# Sequence variants of a nanobody against the ATXR7 SET domain

The starting design was a nanobody (VHH) with no reliably defined position on its target, the SET domain of the *Arabidopsis thaliana* histone-lysine N-methyltransferase ATXR7. All structures, and all gains, losses or ties in binding, were computed rather than measured.

Target sequence: KHLRFQQSKIHDWGLVALEPIEAEDFVIEYVGELIRSSISEIRERQYEKMGIGSSYLFRLDDGYVLDATKRGGIARFINHSCEPNCYTKIISVEGKKKIFIYAKRHIDAGEEISYNYK

Starting design: EVQLVESGGGLVQPGGSLRLSCAASGFTFSYSVMSWVRQAPGKGLEWVATILPDGSYIDYVDSVKGRFTISRDNAKKSLYLQMNSLRAEDTAVYYCAKYSPPGGKFDSRGQGTLVTVSS

Modelled complex:
Amino acid sequence: KHLRFQQSKIHDWGLVALEPIEAEDFVIEYVGELIRSSISEIRERQYEKMGIGSSYLFRLDDGYVLDATKRGGIARFINHSCEPNCYTKIISVEGKKKIFIYAKRHIDAGEEISYNYK
Amino acid sequence: EVQLVESGGGLVQPGGSLRLSCAASGFTFSYSVMSWVRQAPGKGLEWVATILPDGSYIDYVDSVKGRFTISRDNAKKSLYLQMNSLRAEDTAVYYCAKYSPPGGKFDSRGQGTLVTVSS
């Protein structure tokens, strides 16, 4: 799907759909480096000391974290919403967990995409 | 401390070209999402272009697509904007900016470099 990083009404910047996206369509993969939670805690402290922050650490459900800080795509810029138009799925592919973003409903071109971070 | 120093601006005729540079220090440039933004006289900030740390995603505001090229050199901690086919509407102070999560803001920028396109 074609997405653009641009100014949003929720925050200053977010991802916006450039074409219509139908409900339940695949939108984008949240790409990152799969690491164990213990490694992510070390990296989080390091990232804070380096001044780059830790907002790109996505926690998975069994002691793993996807770290998009160094290697990641634009999905890391998707903003949170309590009434989102997208949702996340965690799917195991050949023993590795991956995070996929899907449309919850029809999304118009020009509409900002969002999911619930909880 | 984050420092961003823009250079390369100047006076140019319509249809001309300029290359802007931004020297970065005080943060890990190679991990950072970077943008060019501009402020025309009497107007607010306008986003121009964004590039991911590895260059895998690049995008531009529609008014500059096909004319401007954003690039980066992570080894030199430098961000660039090649501006071709310049128009009077491109006249502005140009800033490079560092993306700061969370909240999706480009909240660090330098003093800017003035680009004047005279008719």

Each mutant was made from the best design so far, called the parent sequence, and compared with it. All edits were in the binder. Numbering runs sequentially along each chain and follows no antibody scheme.

## 1. Positions 57 and 99

The first mutant combined Y to L at position 57 (CDR2) with Y to F at position 99 (CDR3). Neither tyrosine had assignable contacts. Relative to the parent sequence, predicted binding was essentially unchanged. The mutant, which lacked both hydroxyl groups, could not be placed reliably either and was set aside.

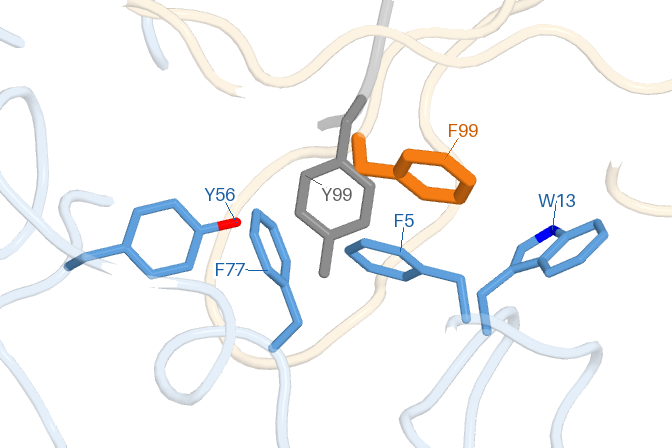
Y to F at position 99, with the old side chain gray, the new one orange, and target F5, W13, Y56 and F77 blue. These views use one predicted model apiece and draw its polar contacts as dashes; the text counts only contacts that most of the models share.

## 2. Position 31

The edit was Y to E at position 31 (CDR1), where the tyrosine's partners were undefined. Modelled binding to the target was lower. No dependable pose emerged to explain this, although exchanging an aromatic ring for a carboxylate may have removed useful packing surface.

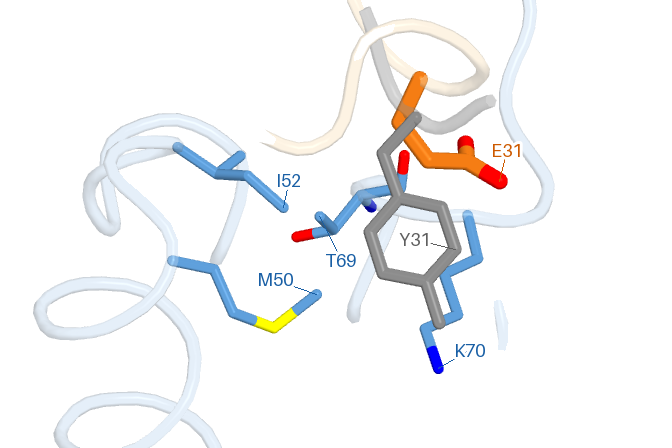
Y to E at position 31, with target M50, I52, T69 and K70.

## 3. Positions 59, 99 and 104

D to S at position 59 (CDR2) accompanied Y to F at position 99 and G to S at position 104 (both CDR3), all at sites without defined contacts. These edits were expected to weaken binding. Placement remained uncertain, and the loss could not be traced to any one edit.

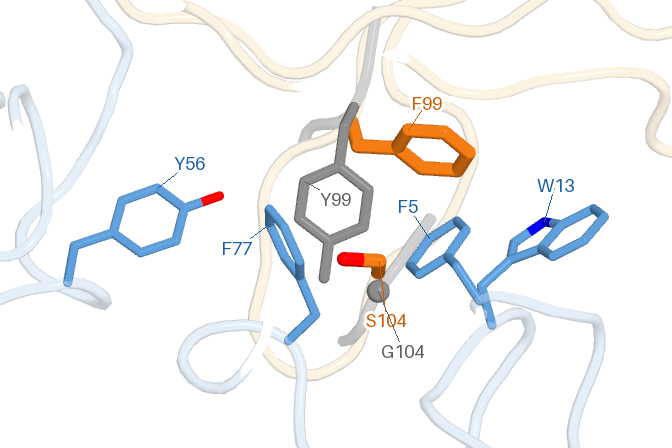
G to S at position 104 and Y to F at position 99, with target F5, W13, Y56 and F77.

## 4. Positions 53, 99 and 106

This mutant carried P to V at position 53 (CDR2), Y to F at position 99 and F to V at position 106 (CDR3). The old residues had no established partners. Binding was expected to increase, and the mutant became the parent sequence.

The binder now adopted a defined pose. Its V53 lay against target K70, and F99 met the target aromatics F5, W13 and F77. Binder V106 contacted target D12 and W13, with a backbone hydrogen bond to D12. Phenylalanine plausibly suited the aromatic patch, but it had brought no predicted gain in mutants 1 and 3, so the credit belonged to the combination.

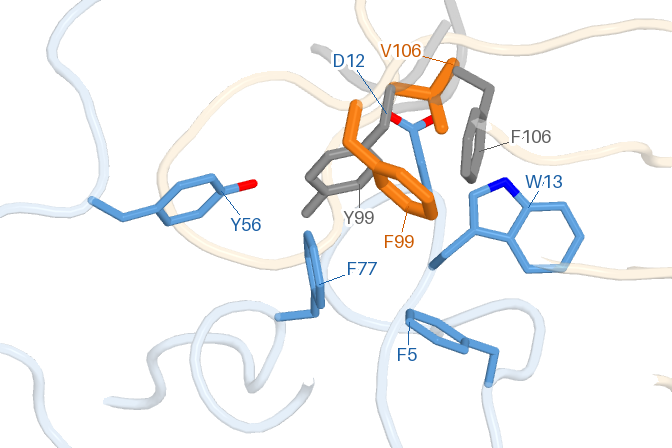
Y to F at position 99 and F to V at position 106, with target F5, D12, W13, Y56 and F77.

## 5. Positions 50 and 53

In CDR2, T to M at position 50 was paired with V to E at position 53. The threonine had touched target F5, and the valine target K70. Predicted binding improved, and both edits were carried forward.

Binder M50 kept the contact with target F5, while E53 formed a salt bridge with target R76. Binder W47 lost its contact with target R4. The charge pair, the longer nonpolar side chain or both may have helped.

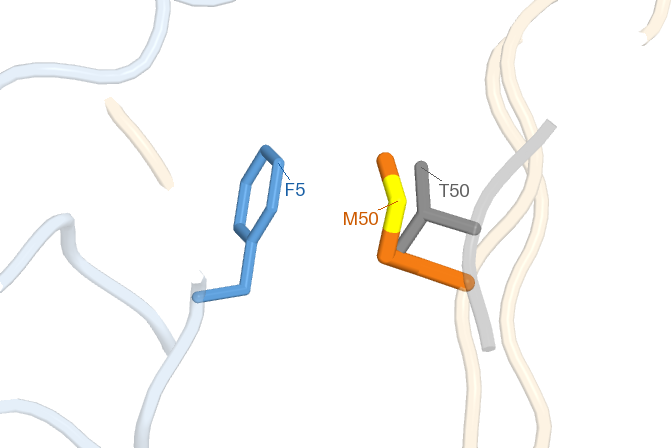
T to M at position 50, with target F5.

## 6. Positions 33 and 50

V to Y at position 33 (CDR1) and M to W at position 50 enlarged residues that had rested on target F77 and F5, respectively. Computed binding was lower.

Both contacts persisted, and the tryptophan also reached target I74. Binder Y31 gained a hydrogen bond to target K70, but binder T28 lost its backbone pairing and packing with target M50, and F99 left target F77. The added bulk may have displaced neighbouring loops.

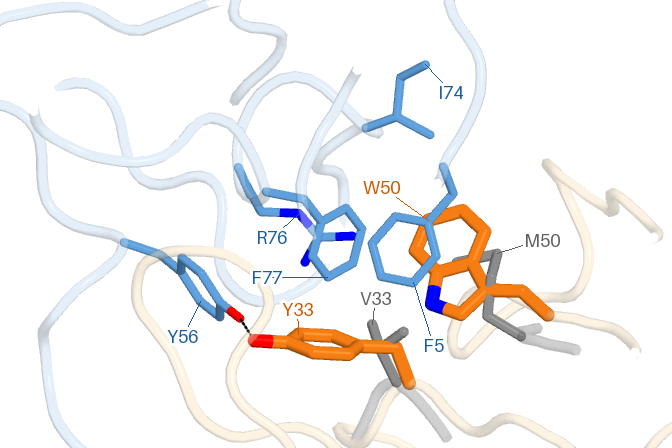
M to W at position 50 and V to Y at position 33, with target F5, Y56, I74, R76 and F77.

## 7. Positions 50, 57 and 103

The edits were M to V at position 50, Y to V at position 57 and G to L at position 103 (CDR3). The methionine had touched target F5, and the tyrosine target F5 and I74. The glycine backbone had hydrogen-bonded to target R76 and Y117. The set was expected to weaken binding greatly. No reliable pose remained, perhaps because CDR2 lost packing surface, CDR3 became crowded, or both.

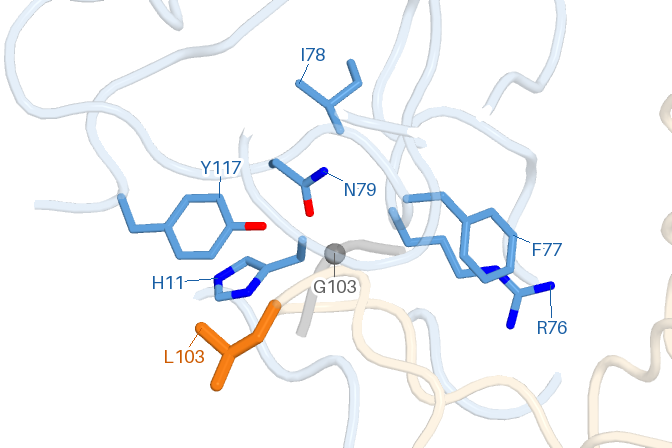
G to L at position 103, overlaid on the parent's pose, with target H11, R76, F77, I78, N79 and Y117.

## 8. Position 99

F to L at position 99 replaced the ring that contacted target F5, W13 and F77. Binding was expected to stay about level, and the parent sequence was retained. Leucine still reached target W13 and F77, while binder L52 and P101 changed partners. Hydrophobic character therefore seemed more important here than aromaticity.

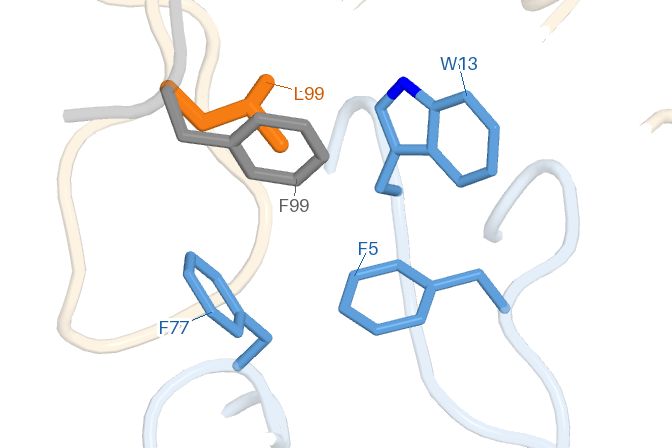
F to L at position 99, with target F5, W13 and F77.

## 9. Positions 101 and 106

P to G at position 101 (CDR3) was combined with V to F at position 106. The proline had lain along target S54, S55 and Y56, and the valine against target D12 and W13. Predicted binding was little changed, and neither edit was kept.

Phenylalanine preserved the valine's contacts, whereas glycine only grazed target S55 and Y56. New backbone hydrogen bonds to those two residues, from binder S100 and G103, may have compensated.

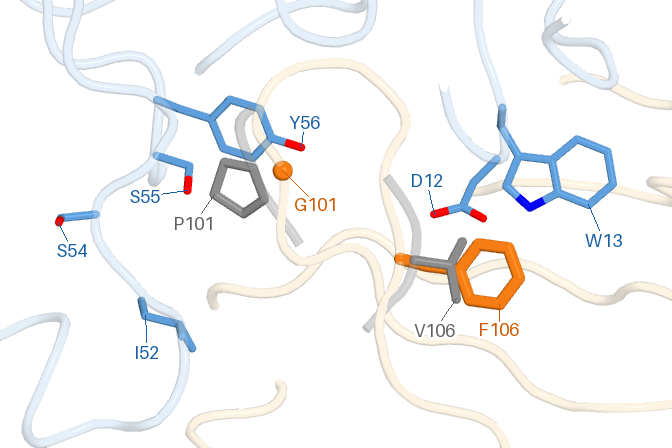
P to G at position 101 and V to F at position 106, with target D12, W13, I52, S54, S55 and Y56.

## 10. Positions 28, 99 and 106

This mutant carried T to Y at position 28 (CDR1), F to W at position 99 and V to Y at position 106. On the target, the threonine had hydrogen-bonded to M50, the phenylalanine had met the aromatic patch, and the valine had touched D12 and W13. Modelled binding held roughly steady, so the parent sequence stood.

Binder Y28 touched target M50 without the hydrogen bonds, W99 covered the same patch, and Y106 had no persistent partner. Added packing by binder Y31 and L52 possibly offset the losses.

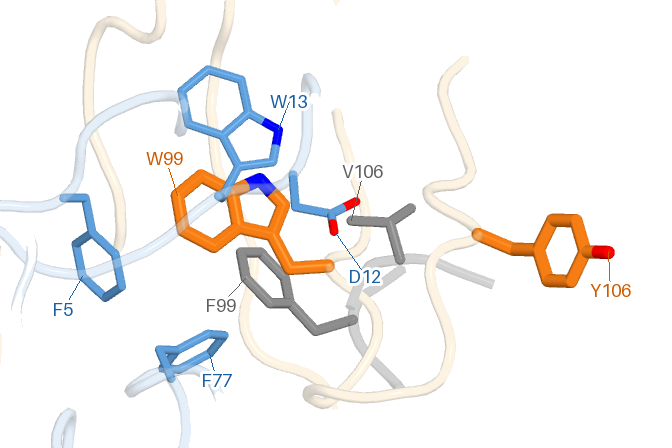
F to W at position 99 and V to Y at position 106, with target F5, D12, W13 and F77.

## 11. Position 106

V to K at position 106 put a positive charge where valine had contacted target D12 and W13. The edit was expected to weaken binding sharply, and the binder could no longer be placed with confidence. Although target D12 offered an opposite charge, the cost of removing water from lysine beside target W13 may have outweighed any attraction.

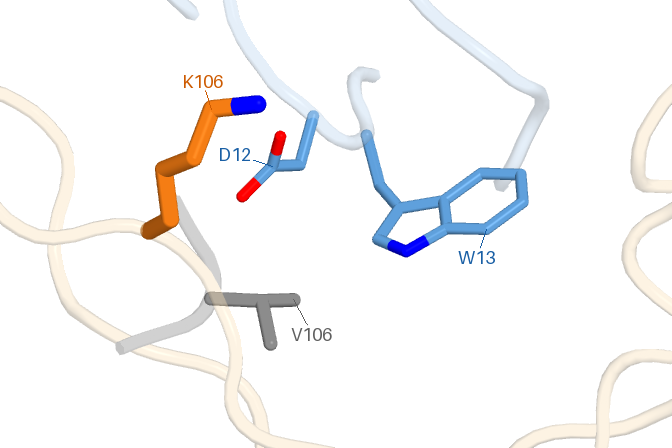
V to K at position 106, with target D12 and W13.

## 12. Position 103

G to I at position 103 added a branched side chain where the backbone had hydrogen-bonded to target R76 and Y117. Binding was expected to decrease relative to the parent sequence.

Isoleucine pressed against target Y56, R76 and F77, but both hydrogen bonds disappeared, as did the backbone pairing of binder T28 with target M50. The new packing apparently could not replace the close backbone approach that glycine allowed.

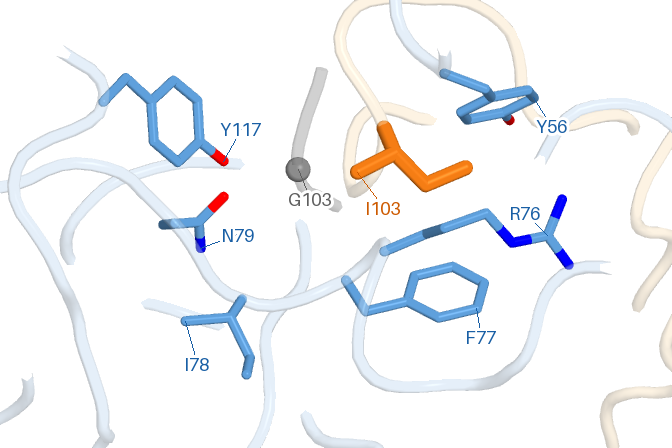
G to I at position 103, with target Y56, R76, F77, I78, N79 and Y117.

## 13. Positions 53, 57 and 103

The edits were E to R at position 53, Y to R at position 57 and G to E at position 103. The old residues had supplied, respectively, the salt bridge to target R76, packing against target F5 and I74, and backbone bonds to target R76 and Y117. Predicted binding deteriorated severely. With no trustworthy pose, repulsion from target R76, lost nonpolar packing and crowding at position 103 all remained possible causes.

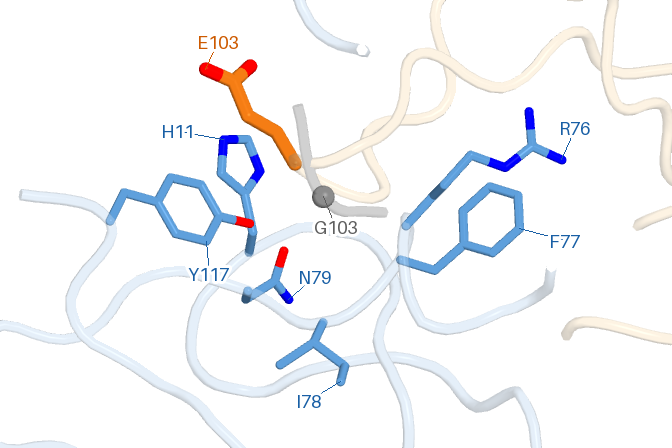
G to E at position 103, with target H11, R76, F77, I78, N79 and Y117.

## 14. Positions 101, 103 and 106

CDR3 received P to V at position 101, G to I at position 103 and V to F at position 106. The old residues had engaged target S54 through Y56, R76 and Y117, and D12 and W13, respectively. Computed binding was lower.

Binder V101 touched target S55 and Y56, F106 touched target F5 and W13, and I103 only brushed target D12. Binder G104 lost its hydrogen bonds to target F77 and N79. The loop had probably shifted, consistent with the cost of isoleucine alone in mutant 12.

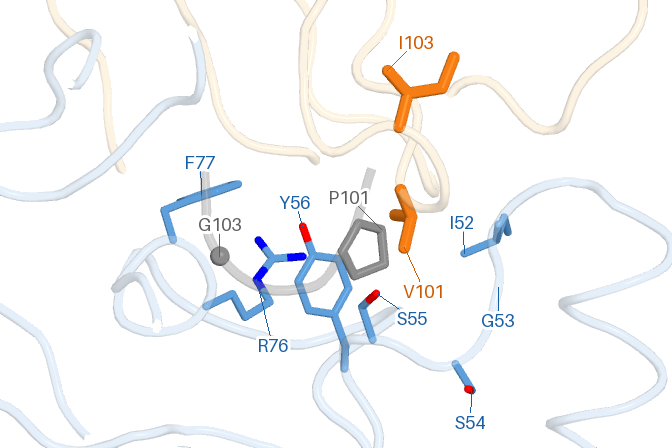
P to V at position 101 and G to I at position 103, with target I52, G53, S54, S55, Y56, R76 and F77.

## 15. Positions 50, 101 and 104

M to T at position 50 and P to G at position 101 accompanied G to L at position 104. The methionine had touched target F5 and the proline target S54 through Y56, while the glycine backbone had bonded to target W13, F77 and N79. The edits were expected to weaken binding.

Binder T50 still met target F5, and G101 hydrogen-bonded to target Y56. Binder L104 lay on the aromatic patch but kept only the bond to target W13, while F99 lost target F5 and F77. Leucine may have competed with F99 for space, although its effect was not isolated.

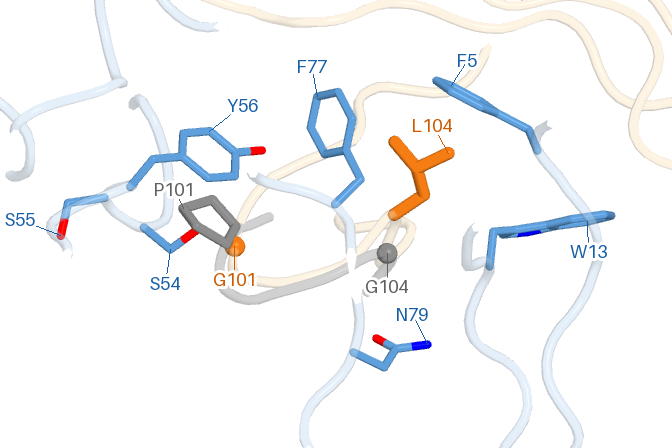
G to L at position 104 and P to G at position 101, with target F5, W13, S54, S55, Y56, F77 and N79.

## 16. Position 33

V to A at position 33 shortened a side chain resting on target F77. Binding was expected to increase greatly, and this mutant became the parent sequence.

Alanine kept that contact. Binder S35 gained a hydrogen bond to target W13, framework residue W47 moved from target F5 to Q7 and D12, and binder P101 released target S54. Removing two methyl groups may have let this face of the nanobody settle more snugly, in keeping with the predicted loss for the bulkier mutant 6.

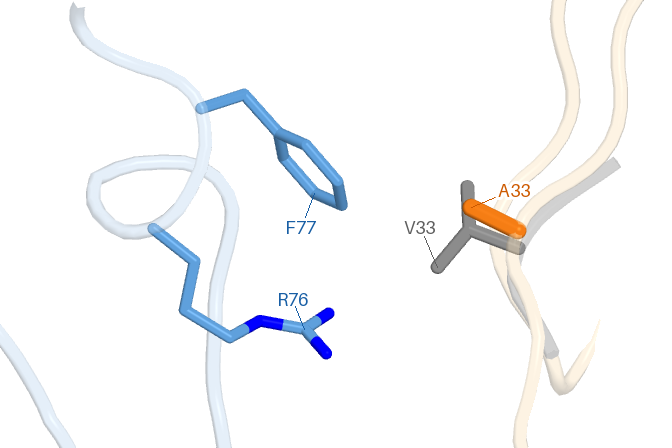
V to A at position 33, with target R76 and F77.

## 17. Positions 57, 99 and 102

The edits were Y to L at position 57, F to M at position 99 and P to A at position 102 (CDR3). The tyrosine had hydrogen-bonded to the target L3 backbone and touched target F5 and I74. The phenylalanine had spanned the aromatic patch, and the proline had met target S55 and Y117. Predicted binding deteriorated markedly.

Binder L57 kept the packing without the hydrogen bond, M99 reached only target W13, and A102 touched target Y56 instead. Several losses probably added up, but their shares could not be separated.

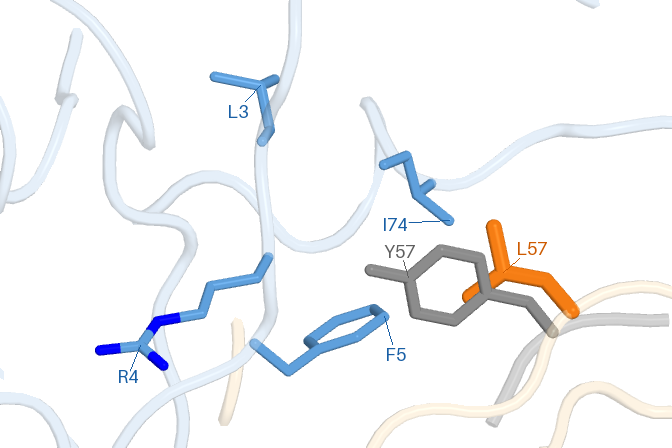
Y to L at position 57, with target L3, R4, F5 and I74.

## Best design and target preferences

Mutant 16 ranked highest, with predicted binding far better than that of the starting design and a moderately confident interface. It differed from the start in carrying A33, M50, E53, F99 and V106.

Final sequence: EVQLVESGGGLVQPGGSLRLSCAASGFTFSYSAMSWVRQAPGKGLEWVAMILEDGSYIDYVDSVKGRFTISRDNAKKSLYLQMNSLRAEDTAVYYCAKFSPPGGKVDSRGQGTLVTVSS

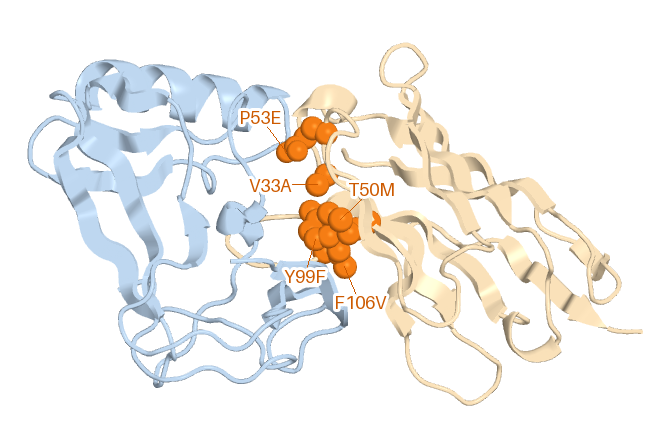
The whole final complex, with the target pale blue, the binder pale orange and side chains that differ from the start as orange spheres.

The predictions favored nonpolar cover for target F5, W13 and F77 without excess bulk. Alanine at binder position 33 gave the clearest individual gain. Position 99 accepted phenylalanine, leucine or, alongside other edits, tryptophan. Methionine at position 50 and a glutamate at position 53, facing target R76, were favored as a pair. The best model also kept tyrosines at positions 31 and 57, each providing packing and a hydrogen bond.

In CDR3, the predictions favored glycine at position 103 and, on evidence from combined edits only, at position 104, where the backbone itself bonded to the target. Position 106 accepted valine or, in combinations, an aromatic residue. They argued against lysine at position 106, glutamate at position 31, side chains at either glycine, and enlarging positions 33 and 50 together.